The surface that the binder covered was a mixed one. Strands supplied a greasy patch with aromatic rings beside it, acidic side chains sat around that patch, and loops and a short stretch of helix closed off the edges. It belonged to the Tat pathway signal sequence domain protein from Veillonellaceae, and the binder was a small protein of 66 residues that met it with two helices. Nothing here was tested at the bench: the structures and the outcomes alike were computed, and whether any of these designs really binds is unknown.

Target sequence: MHVKKIATALFFSVLMTAAVGASGTYWQYDANTQIDMKSAKVSYKSGEKILTFRTVETAEDSISYCTYVYNAAEQTIQLQRMVTKTPTHQYESTFYPESVRTGNATIKARAHMAEMLMQHLGH
Starting binder: MAAVDFTDEEFEKLIKELEEQLRELEAKGGASDEYIRELNKLLMDLSIAYLDYSKFRQQQKKAAAA

Computed backbone of the complex, before any changes:
Amino acid sequence: MHVKKIATALFFSVLMTAAVGASGTYWQYDANTQIDMKSAKVSYKSGEKILTFRTVETAEDSISYCTYVYNAAEQTIQLQRMVTKTPTHQYESTFYPESVRTGNATIKARAHMAEMLMQHLGH
Amino acid sequence: MAAVDFTDEEFEKLIKELEEQLRELEAKGGASDEYIRELNKLLMDLSIAYLDYSKFRQQQKKAAAA
């Protein structure tokens, strides 16, 4: 009971502190999402603007480290890699790009976040 | 039939089963590229929905505690 709450609090506290100390710049995009600003890279592939960035996304019993690749010209978003850690286990997933136009609300929200980040970077 | 209330374990099992199916199809060959992309889309959609569901639960817990 209290041991689980203490372990969870320590887990997130250490992770948040280490992330801030290691990078020095995180943007608290919303209550559950921090964008690693130093990870954000804009590149051009065949004239198309590509944004790659990482986030730390927290929930009650988990923390997820996500890498997104956003192609603004093609309107695709890719959760290229997600590593989710819980107090008892972790798992990793990788995916191909998905169309923002036909995506659901959660996909469109990630594309919106990518657009906000790109705008913040002056692109 | 759509189940509205998945437990975390049921959701993770579903994701793992679909990931395993995708890997088996890729290893066997013979499945079309389109079919593989459709399975990948399902997996990505489910994984992000699961993450957002977990965030929603945390937000509800915080609201109740305040």

On the target, the greasy patch included Ile77, Leu79 and Phe95, with Tyr96 next to Phe95. The acids were Glu57, Glu60 and Glu98, and Arg110 added a positive charge. In the starting model, the binder's helix 2 ran over most of this, with Met44, Ile48 and Leu51 facing the target and Lys55 and Lys61 paired with acids. Helix 1 reached His89 and Ser93 through Glu12 and Glu19. Each trial changed the best design so far, which I'll call the template. At each one, pause after the replacement and make your guess.

## Trial 1: position 44

The first trial put glutamine in place of Met44, in the middle of the binder's helix 2. Met44 lay against the target's Ile77, Gln78, Leu79, Phe95, Glu98 and Ile107.

There was no predicted change, and the template stayed as it was. Gln44 kept contact with Leu79, Phe95 and Ile107, and its side chain hydrogen-bonded to Glu98 and to the backbone of Leu79. Those polar contacts probably made up for the greasy ones that were lost.

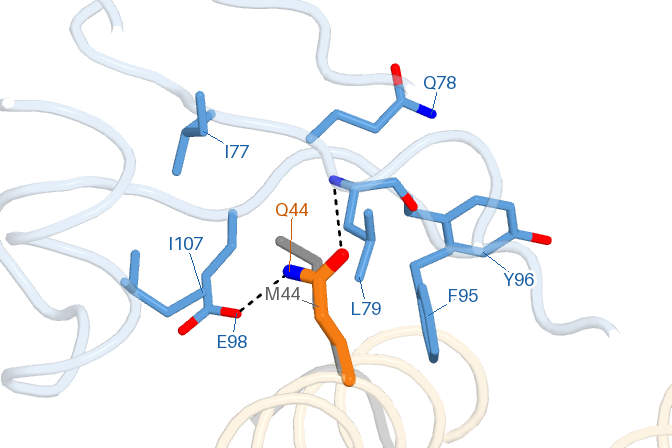
Glutamine in place of Met44, with the old side chain in gray, the new one in orange and target residues, including Ile77, Leu79, Phe95 and Glu98, in blue. These views use one predicted model apiece and draw its polar contacts as dashes; the text follows the consensus of the predictions, so the two can differ.

## Trial 2: position 45

Next came asparagine in place of Asp45, one residue along helix 2. Asp45 sat close to the target's Glu98, negative facing negative.

The result was a large predicted loss, so the replacement was dropped. The model gave no reliable placement for Asn45. The contacts don't explain this, since removing one of two like charges might have been expected to help.

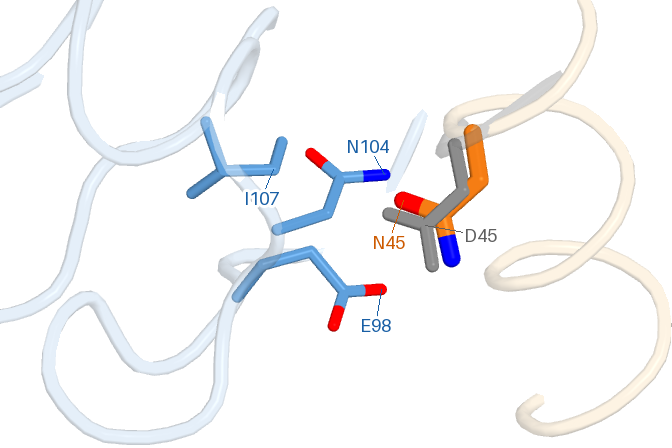
Asparagine in place of Asp45, near the target's Glu98, Asn104 and Ile107.

## Trial 3: position 49

Here proline replaced Ala49, also within helix 2. The alanine made only slight contact with the target's Thr106.

A large predicted loss followed, and the template was kept. No dependable pose came out for the variant. Proline fits poorly inside a helix, so the likely damage was to the binder's own shape rather than to any contact.

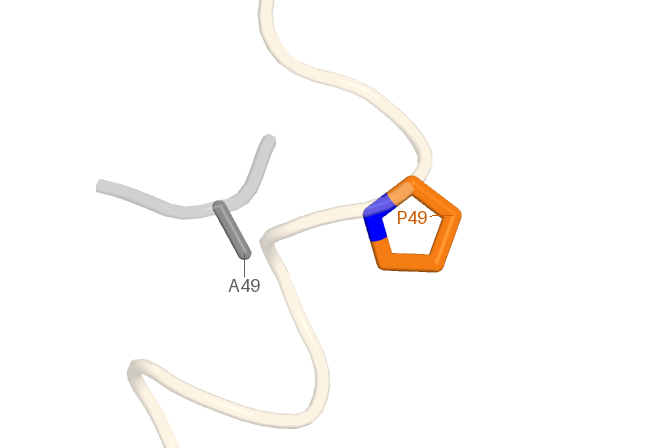
Proline in place of Ala49, laid onto the earlier design's pose, with no target residue close enough to be drawn.

## Trial 4: position 40

This trial set leucine in place of Asn40, near the start of helix 2. Asn40 touched the target's Phe95 and Tyr96, and its side chain hydrogen-bonded to the backbone of Tyr96.

Predicted binding suffered a large loss, and Asn40 stayed. Where Leu40 would sit was left unclear. A plausible reason is that leucine, greasy as it is, cannot make that side-chain hydrogen bond.

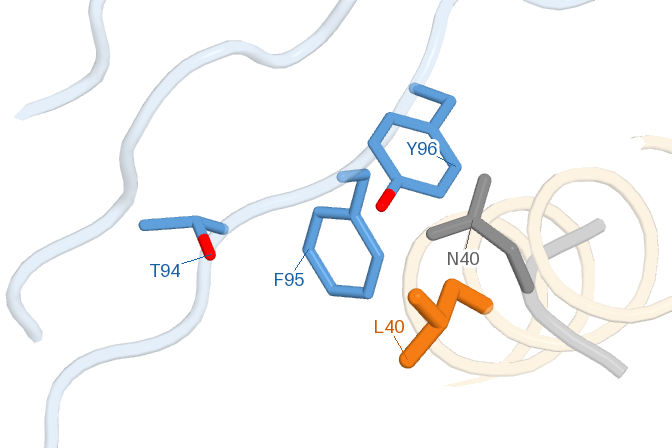
Leucine in place of Asn40, laid onto the earlier design's pose, near the target's Thr94, Phe95 and Tyr96.

## Trial 5: positions 44 and 55

Two replacements came together: asparagine in place of Met44 and glutamine in place of Lys55. Met44 had the greasy contacts described in the first trial. Lys55, further along helix 2, touched the target's Asn32, Glu57 and Ala59, hydrogen-bonded to Thr33 and formed a salt bridge with Glu57, though it also sat near the positive Arg110.

Together they brought a large predicted loss, and neither was carried forward. The pose could not be trusted at either position. Glutamine has no charge to pair with Glu57, and asparagine is shorter and more polar than methionine; the trial cannot say which mattered.

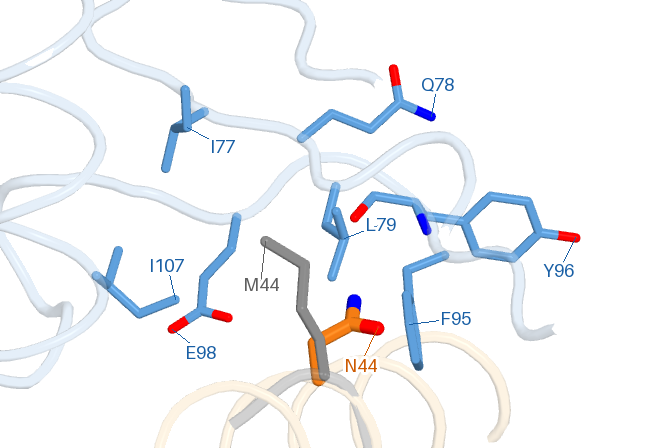
Asparagine in place of Met44, laid onto the earlier design's pose, near the target's Ile77, Leu79, Phe95 and Glu98.

## Trial 6: position 41

Alanine took the place of Lys41 in helix 2. The lysine lay against the target's Glu98 and formed a salt bridge with it.

No predicted change resulted, and the template went on with its lysine. Ala41 still touched Glu98 but could no longer pair with its charge. That salt bridge, it seems, counted for little in the prediction.

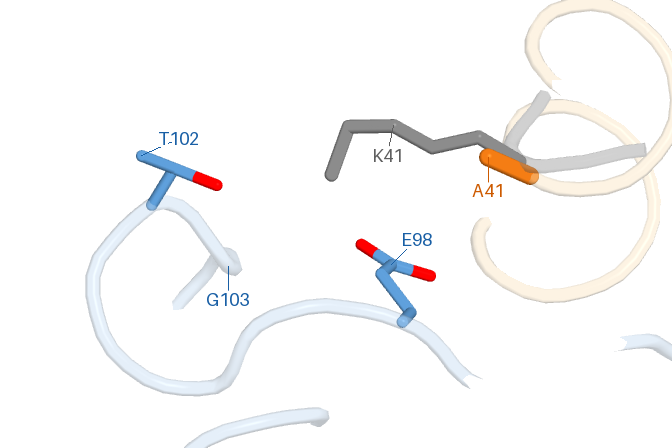
Alanine in place of Lys41, near the target's Glu98, Thr102 and Gly103.

## Trial 7: position 49

Back at position 49, the replacement was glutamic acid in place of Ala49, which had only its faint contact with the target's Thr106.

This gave a large predicted gain, and the design with Glu49 became the new template. Glu49 hydrogen-bonded to the target's Asn104, in a loop. A longer, polar side chain probably reached a partner that alanine could not.

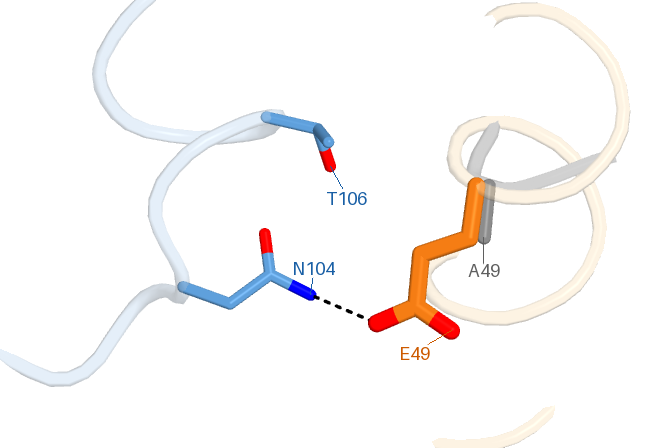
Glutamic acid in place of Ala49, near the target's Asn104 and Thr106.

## Trial 8: positions 51 and 55

Working from the Glu49 template, this trial had asparagine in place of both Leu51 and Lys55. Leu51 lay against the target's Glu57. Lys55 still held its salt bridge with Glu57, its hydrogen bond to Thr33 and its contacts with Asn32 and Ala59.

Out came a large predicted loss, and both original residues remained. Neither asparagine had a settled position. The pair removed a greasy side chain and a positive charge at once, so the loss cannot be assigned to one of them.

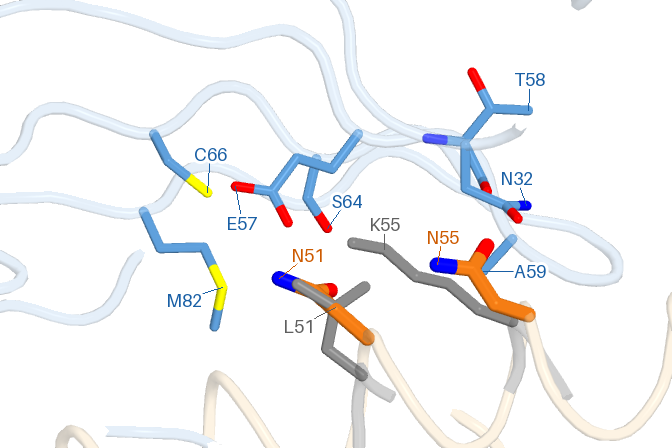
Asparagine in place of Leu51 and of Lys55, laid onto the earlier design's pose, near the target's Asn32, Glu57, Ser64 and Met82.

## Trial 9: position 44

Glutamine in place of Met44 returned, now on the template with Glu49. Met44 touched the same target residues as before: Ile77, Gln78, Leu79, Phe95, Glu98 and Ile107.

This time the prediction was a large loss, and methionine stayed. The polar contacts seen in the first trial could not be relied on here, because the variant had no convincing pose. Why the same replacement fared so differently on the two templates is not something the contacts explain.

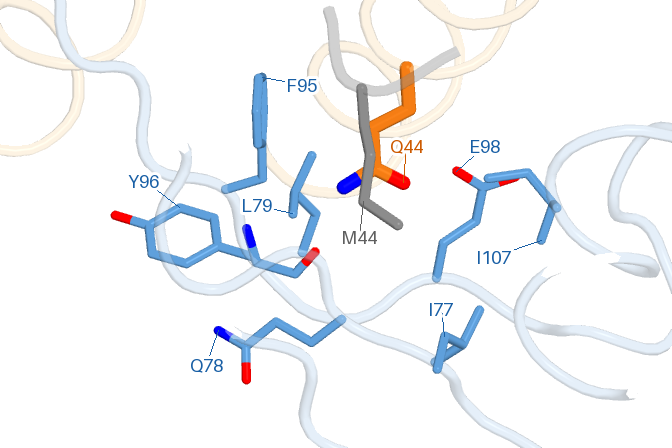
Glutamine in place of Met44, laid onto the earlier design's pose, near the target's Ile77, Leu79, Phe95 and Glu98.

## Trial 10: positions 49 and 51

The next pair was histidine in place of Glu49 and isoleucine in place of Leu51. Glu49 hydrogen-bonded to the target's Asn104, and Leu51 lay against Glu57.

The pair led to a large predicted loss, leaving the template unchanged. Neither new side chain was placed with any confidence. Isoleucine is as greasy as leucine, so polarity at position 51 cannot be the reason, and the trial does not separate the two replacements.

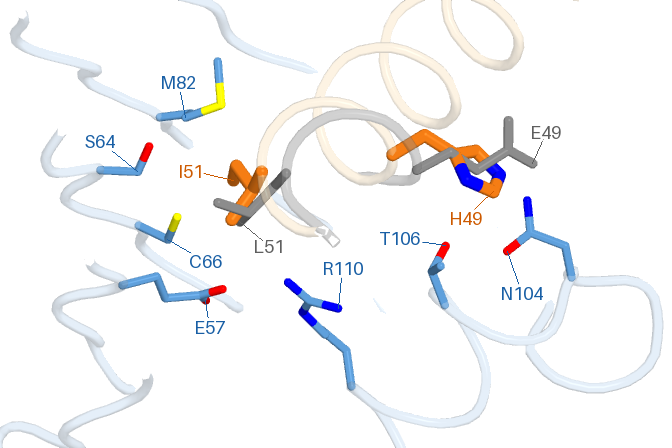
Isoleucine in place of Leu51 and histidine in place of Glu49, near the target's Glu57, Met82, Asn104 and Arg110.

## Trial 11: positions 15 and 55

Now threonine stood in place of Ile15, in helix 1, and arginine in place of Lys55. Ile15 only brushed the target's Ser93, while Lys55 had its full set of contacts around Glu57.

Predicted binding again took a large loss, and the template held. The model was unsure of both positions. Arginine keeps lysine's positive charge, so if position 55 was at fault, charge alone was not enough; the threonine may equally have been responsible.

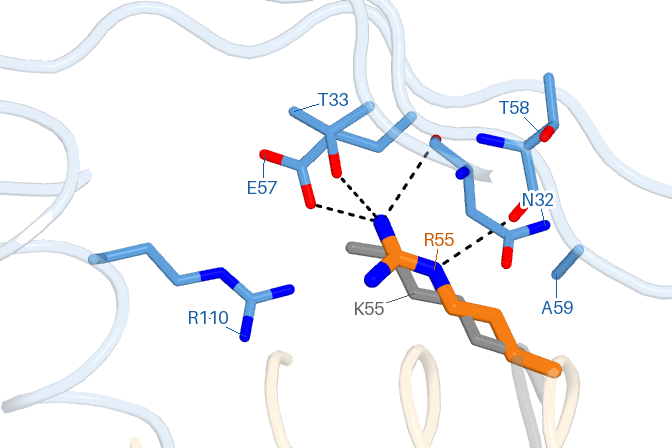
Arginine in place of Lys55, near the target's Asn32, Thr33, Glu57, Ala59 and Arg110.

## Trial 12: positions 12 and 37

This pair joined lysine in place of Glu12, in helix 1, with glutamine in place of Arg37, in helix 2. Glu12 hydrogen-bonded to the target's His89 and touched both His89 and Tyr91. Arg37 had no steady contact.

A predicted gain followed, and both replacements entered the template. Lys12 gave up His89, kept Tyr91 and hydrogen-bonded to Thr84. Gln37 touched Tyr96, and its side chain hydrogen-bonded to the backbone of Pro97. Elsewhere, the binder's Asp8 gained a hydrogen bond to the backbone of the target's Asp61, though it also came near the like-charged Glu60. The new polar contacts probably helped, but the credit cannot be divided.

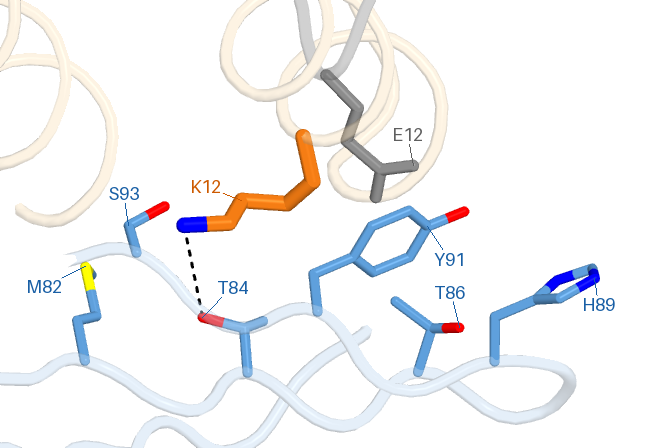
Lysine in place of Glu12, near the target's Thr84, His89 and Tyr91.

## Trial 13: position 44

Glutamine in place of Met44 came round once more, on the template now carrying Lys12, Gln37 and Glu49. Met44 touched the target's Ile77, Gln78, Leu79, Phe95 and Glu98.

It meant a large predicted loss, and Met44 was retained. Gln44 could not be placed reliably. Exchanging a greasy side chain for a polar one against Ile77, Leu79 and Phe95 may have been costly, although the first trial showed no such cost.

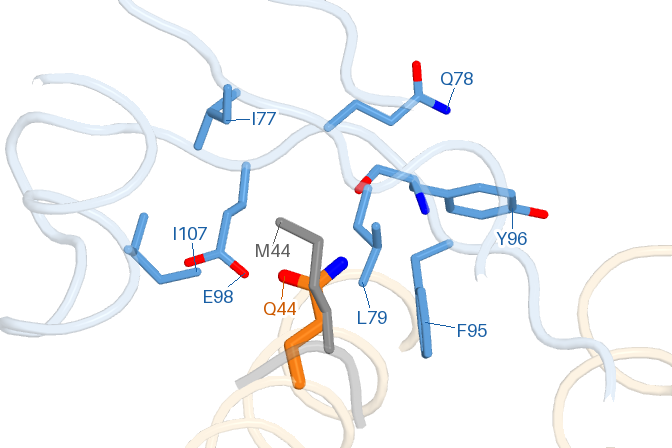
Glutamine in place of Met44, laid onto the earlier design's pose, near the target's Ile77, Leu79, Phe95 and Glu98.

## Trial 14: position 22

In helix 1, tryptophan went in place of Leu22, which had no steady contact with the target.

The outcome was a predicted gain, and Trp22 joined the template. It lay against the target's Phe95 and Tyr96, while Asn40 and Leu43 lost their contacts with Phe95, and Lys16 lost a hydrogen bond to the backbone of Glu92. A large aromatic side chain meeting two aromatic residues probably outweighed those losses.

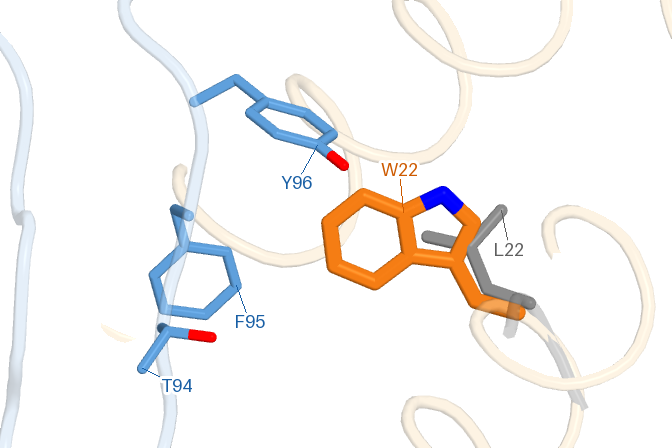
Tryptophan in place of Leu22, near the target's Thr94, Phe95 and Tyr96.

## Trial 15: positions 9 and 19

Two glutamic acids of helix 1 changed together: serine in place of Glu9 and arginine in place of Glu19. Glu9 hydrogen-bonded to the target's Thr86, Thr88, His89 and Tyr91. Glu19 hydrogen-bonded to Ser93.

What followed was a large predicted loss, and both acids were kept. The new residues had no trustworthy positions. Serine is much shorter than glutamic acid and probably could not cover the same partners, but the arginine may have contributed too.

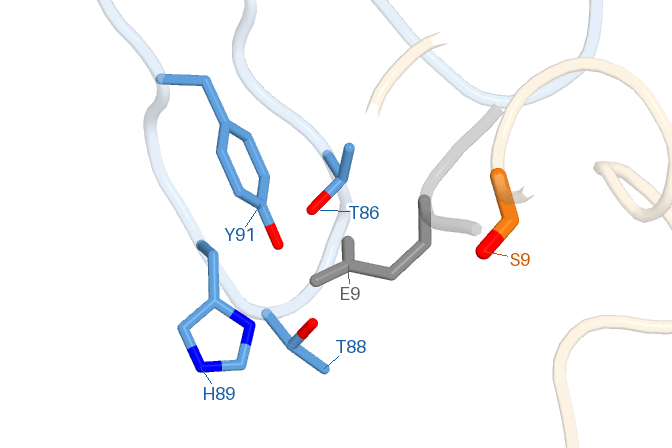
Serine in place of Glu9, laid onto the earlier design's pose, near the target's Thr86, Thr88, His89 and Tyr91.

## Trial 16: position 57

Tyrosine replaced Arg57, toward the far end of helix 2. The arginine lay against the target's Glu60 and formed a salt bridge with it.

The prediction was a large loss, so Arg57 remained. Tyr57 made only marginal contact with Glu60, and the binder's Lys61 lost its own contact there, while Leu43 regained Phe95. Tyrosine carries no positive charge to pair with Glu60, which is the likely reason.

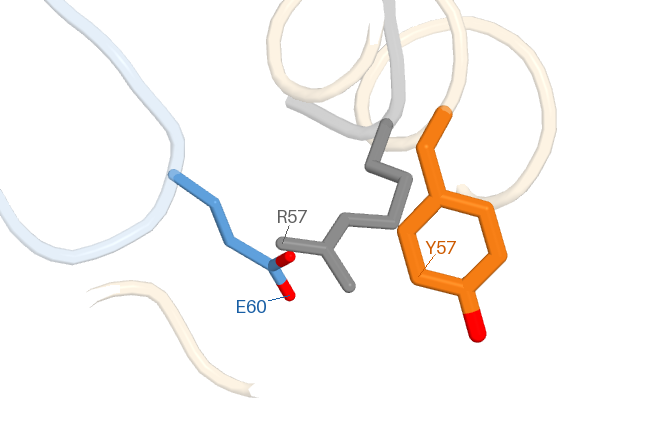
Tyrosine in place of Arg57, near the target's Glu60.

## Trial 17: position 40

Position 40 came up again, with serine in place of Asn40. The asparagine touched the target's Tyr96, and its side chain hydrogen-bonded to that residue's backbone.

Predicted binding was unchanged, and the template kept asparagine. Ser40 held both the contact and the hydrogen bond, while Gln37 touched Tyr96 and Leu43 touched Phe95. Serine is small but polar, which was apparently enough.

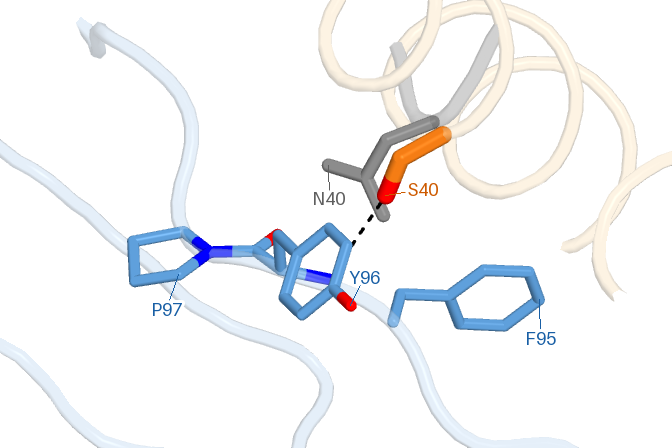
Serine in place of Asn40, near the target's Phe95, Tyr96 and Pro97.

## Trial 18: position 51

Last, alanine took the place of Leu51, which lay against the target's Glu57 and Met82.

On its own, this replacement caused a large predicted loss, and leucine stayed. No clear pose emerged. Alanine is also nonpolar but much smaller, so the missing bulk is the probable reason.

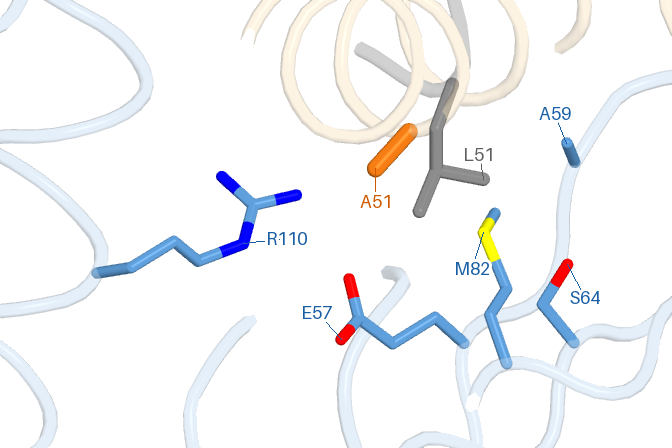
Alanine in place of Leu51, laid onto the earlier design's pose, near the target's Glu57, Ala59, Ser64 and Met82.

## The final design

The best design overall was the template from trial 14, with Lys12, Trp22, Gln37 and Glu49. It showed a large predicted gain over the start.

Final binder: MAAVDFTDEEFKKLIKELEEQWRELEAKGGASDEYIQELNKLLMDLSIEYLDYSKFRQQQKKAAAA

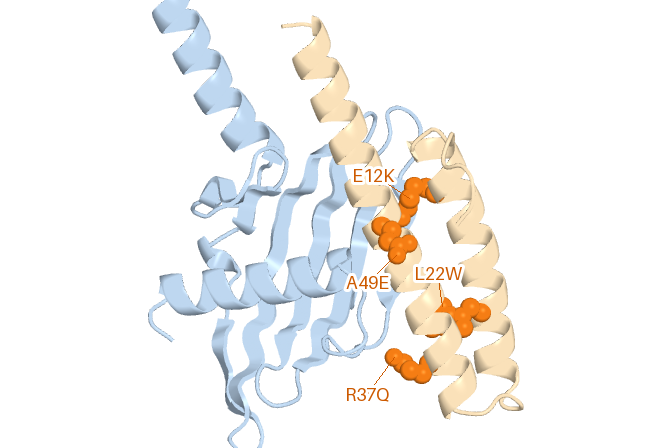
The whole final complex, with the target in pale blue, the binder in pale orange and the side chains that differ from the start as orange spheres.

## What this target wants from a binder

The predictions favor a greasy center on helix 2. Leu51 should keep its bulk, since alanine alone was costly there. Met44 is the safer choice against Ile77, Leu79 and Phe95, though glutamine matched it on the starting design. Beside them, Trp22 on helix 1 suits the target's aromatic pair, Phe95 and Tyr96.

Around that center, they favor polar side chains with definite partners: glutamic acid at 49 for Asn104, and asparagine or serine at 40 for the backbone of Tyr96, where leucine failed. Arg57 appears to need its positive charge for Glu60. Lys55 is best left alone beside Glu57, as is Glu9 beside the Thr86 to Tyr91 stretch, but both were changed only alongside other residues, so that advice is tentative. So is the case for Lys12 and Gln37, which arrived together.

Not every charge pair mattered: Lys41 could lose its salt bridge with Glu98 at no predicted cost. Asp45 should stay, for reasons the contacts don't show. Above all, avoid proline at 49 within helix 2, a small side chain at 51, and a greasy one at 40.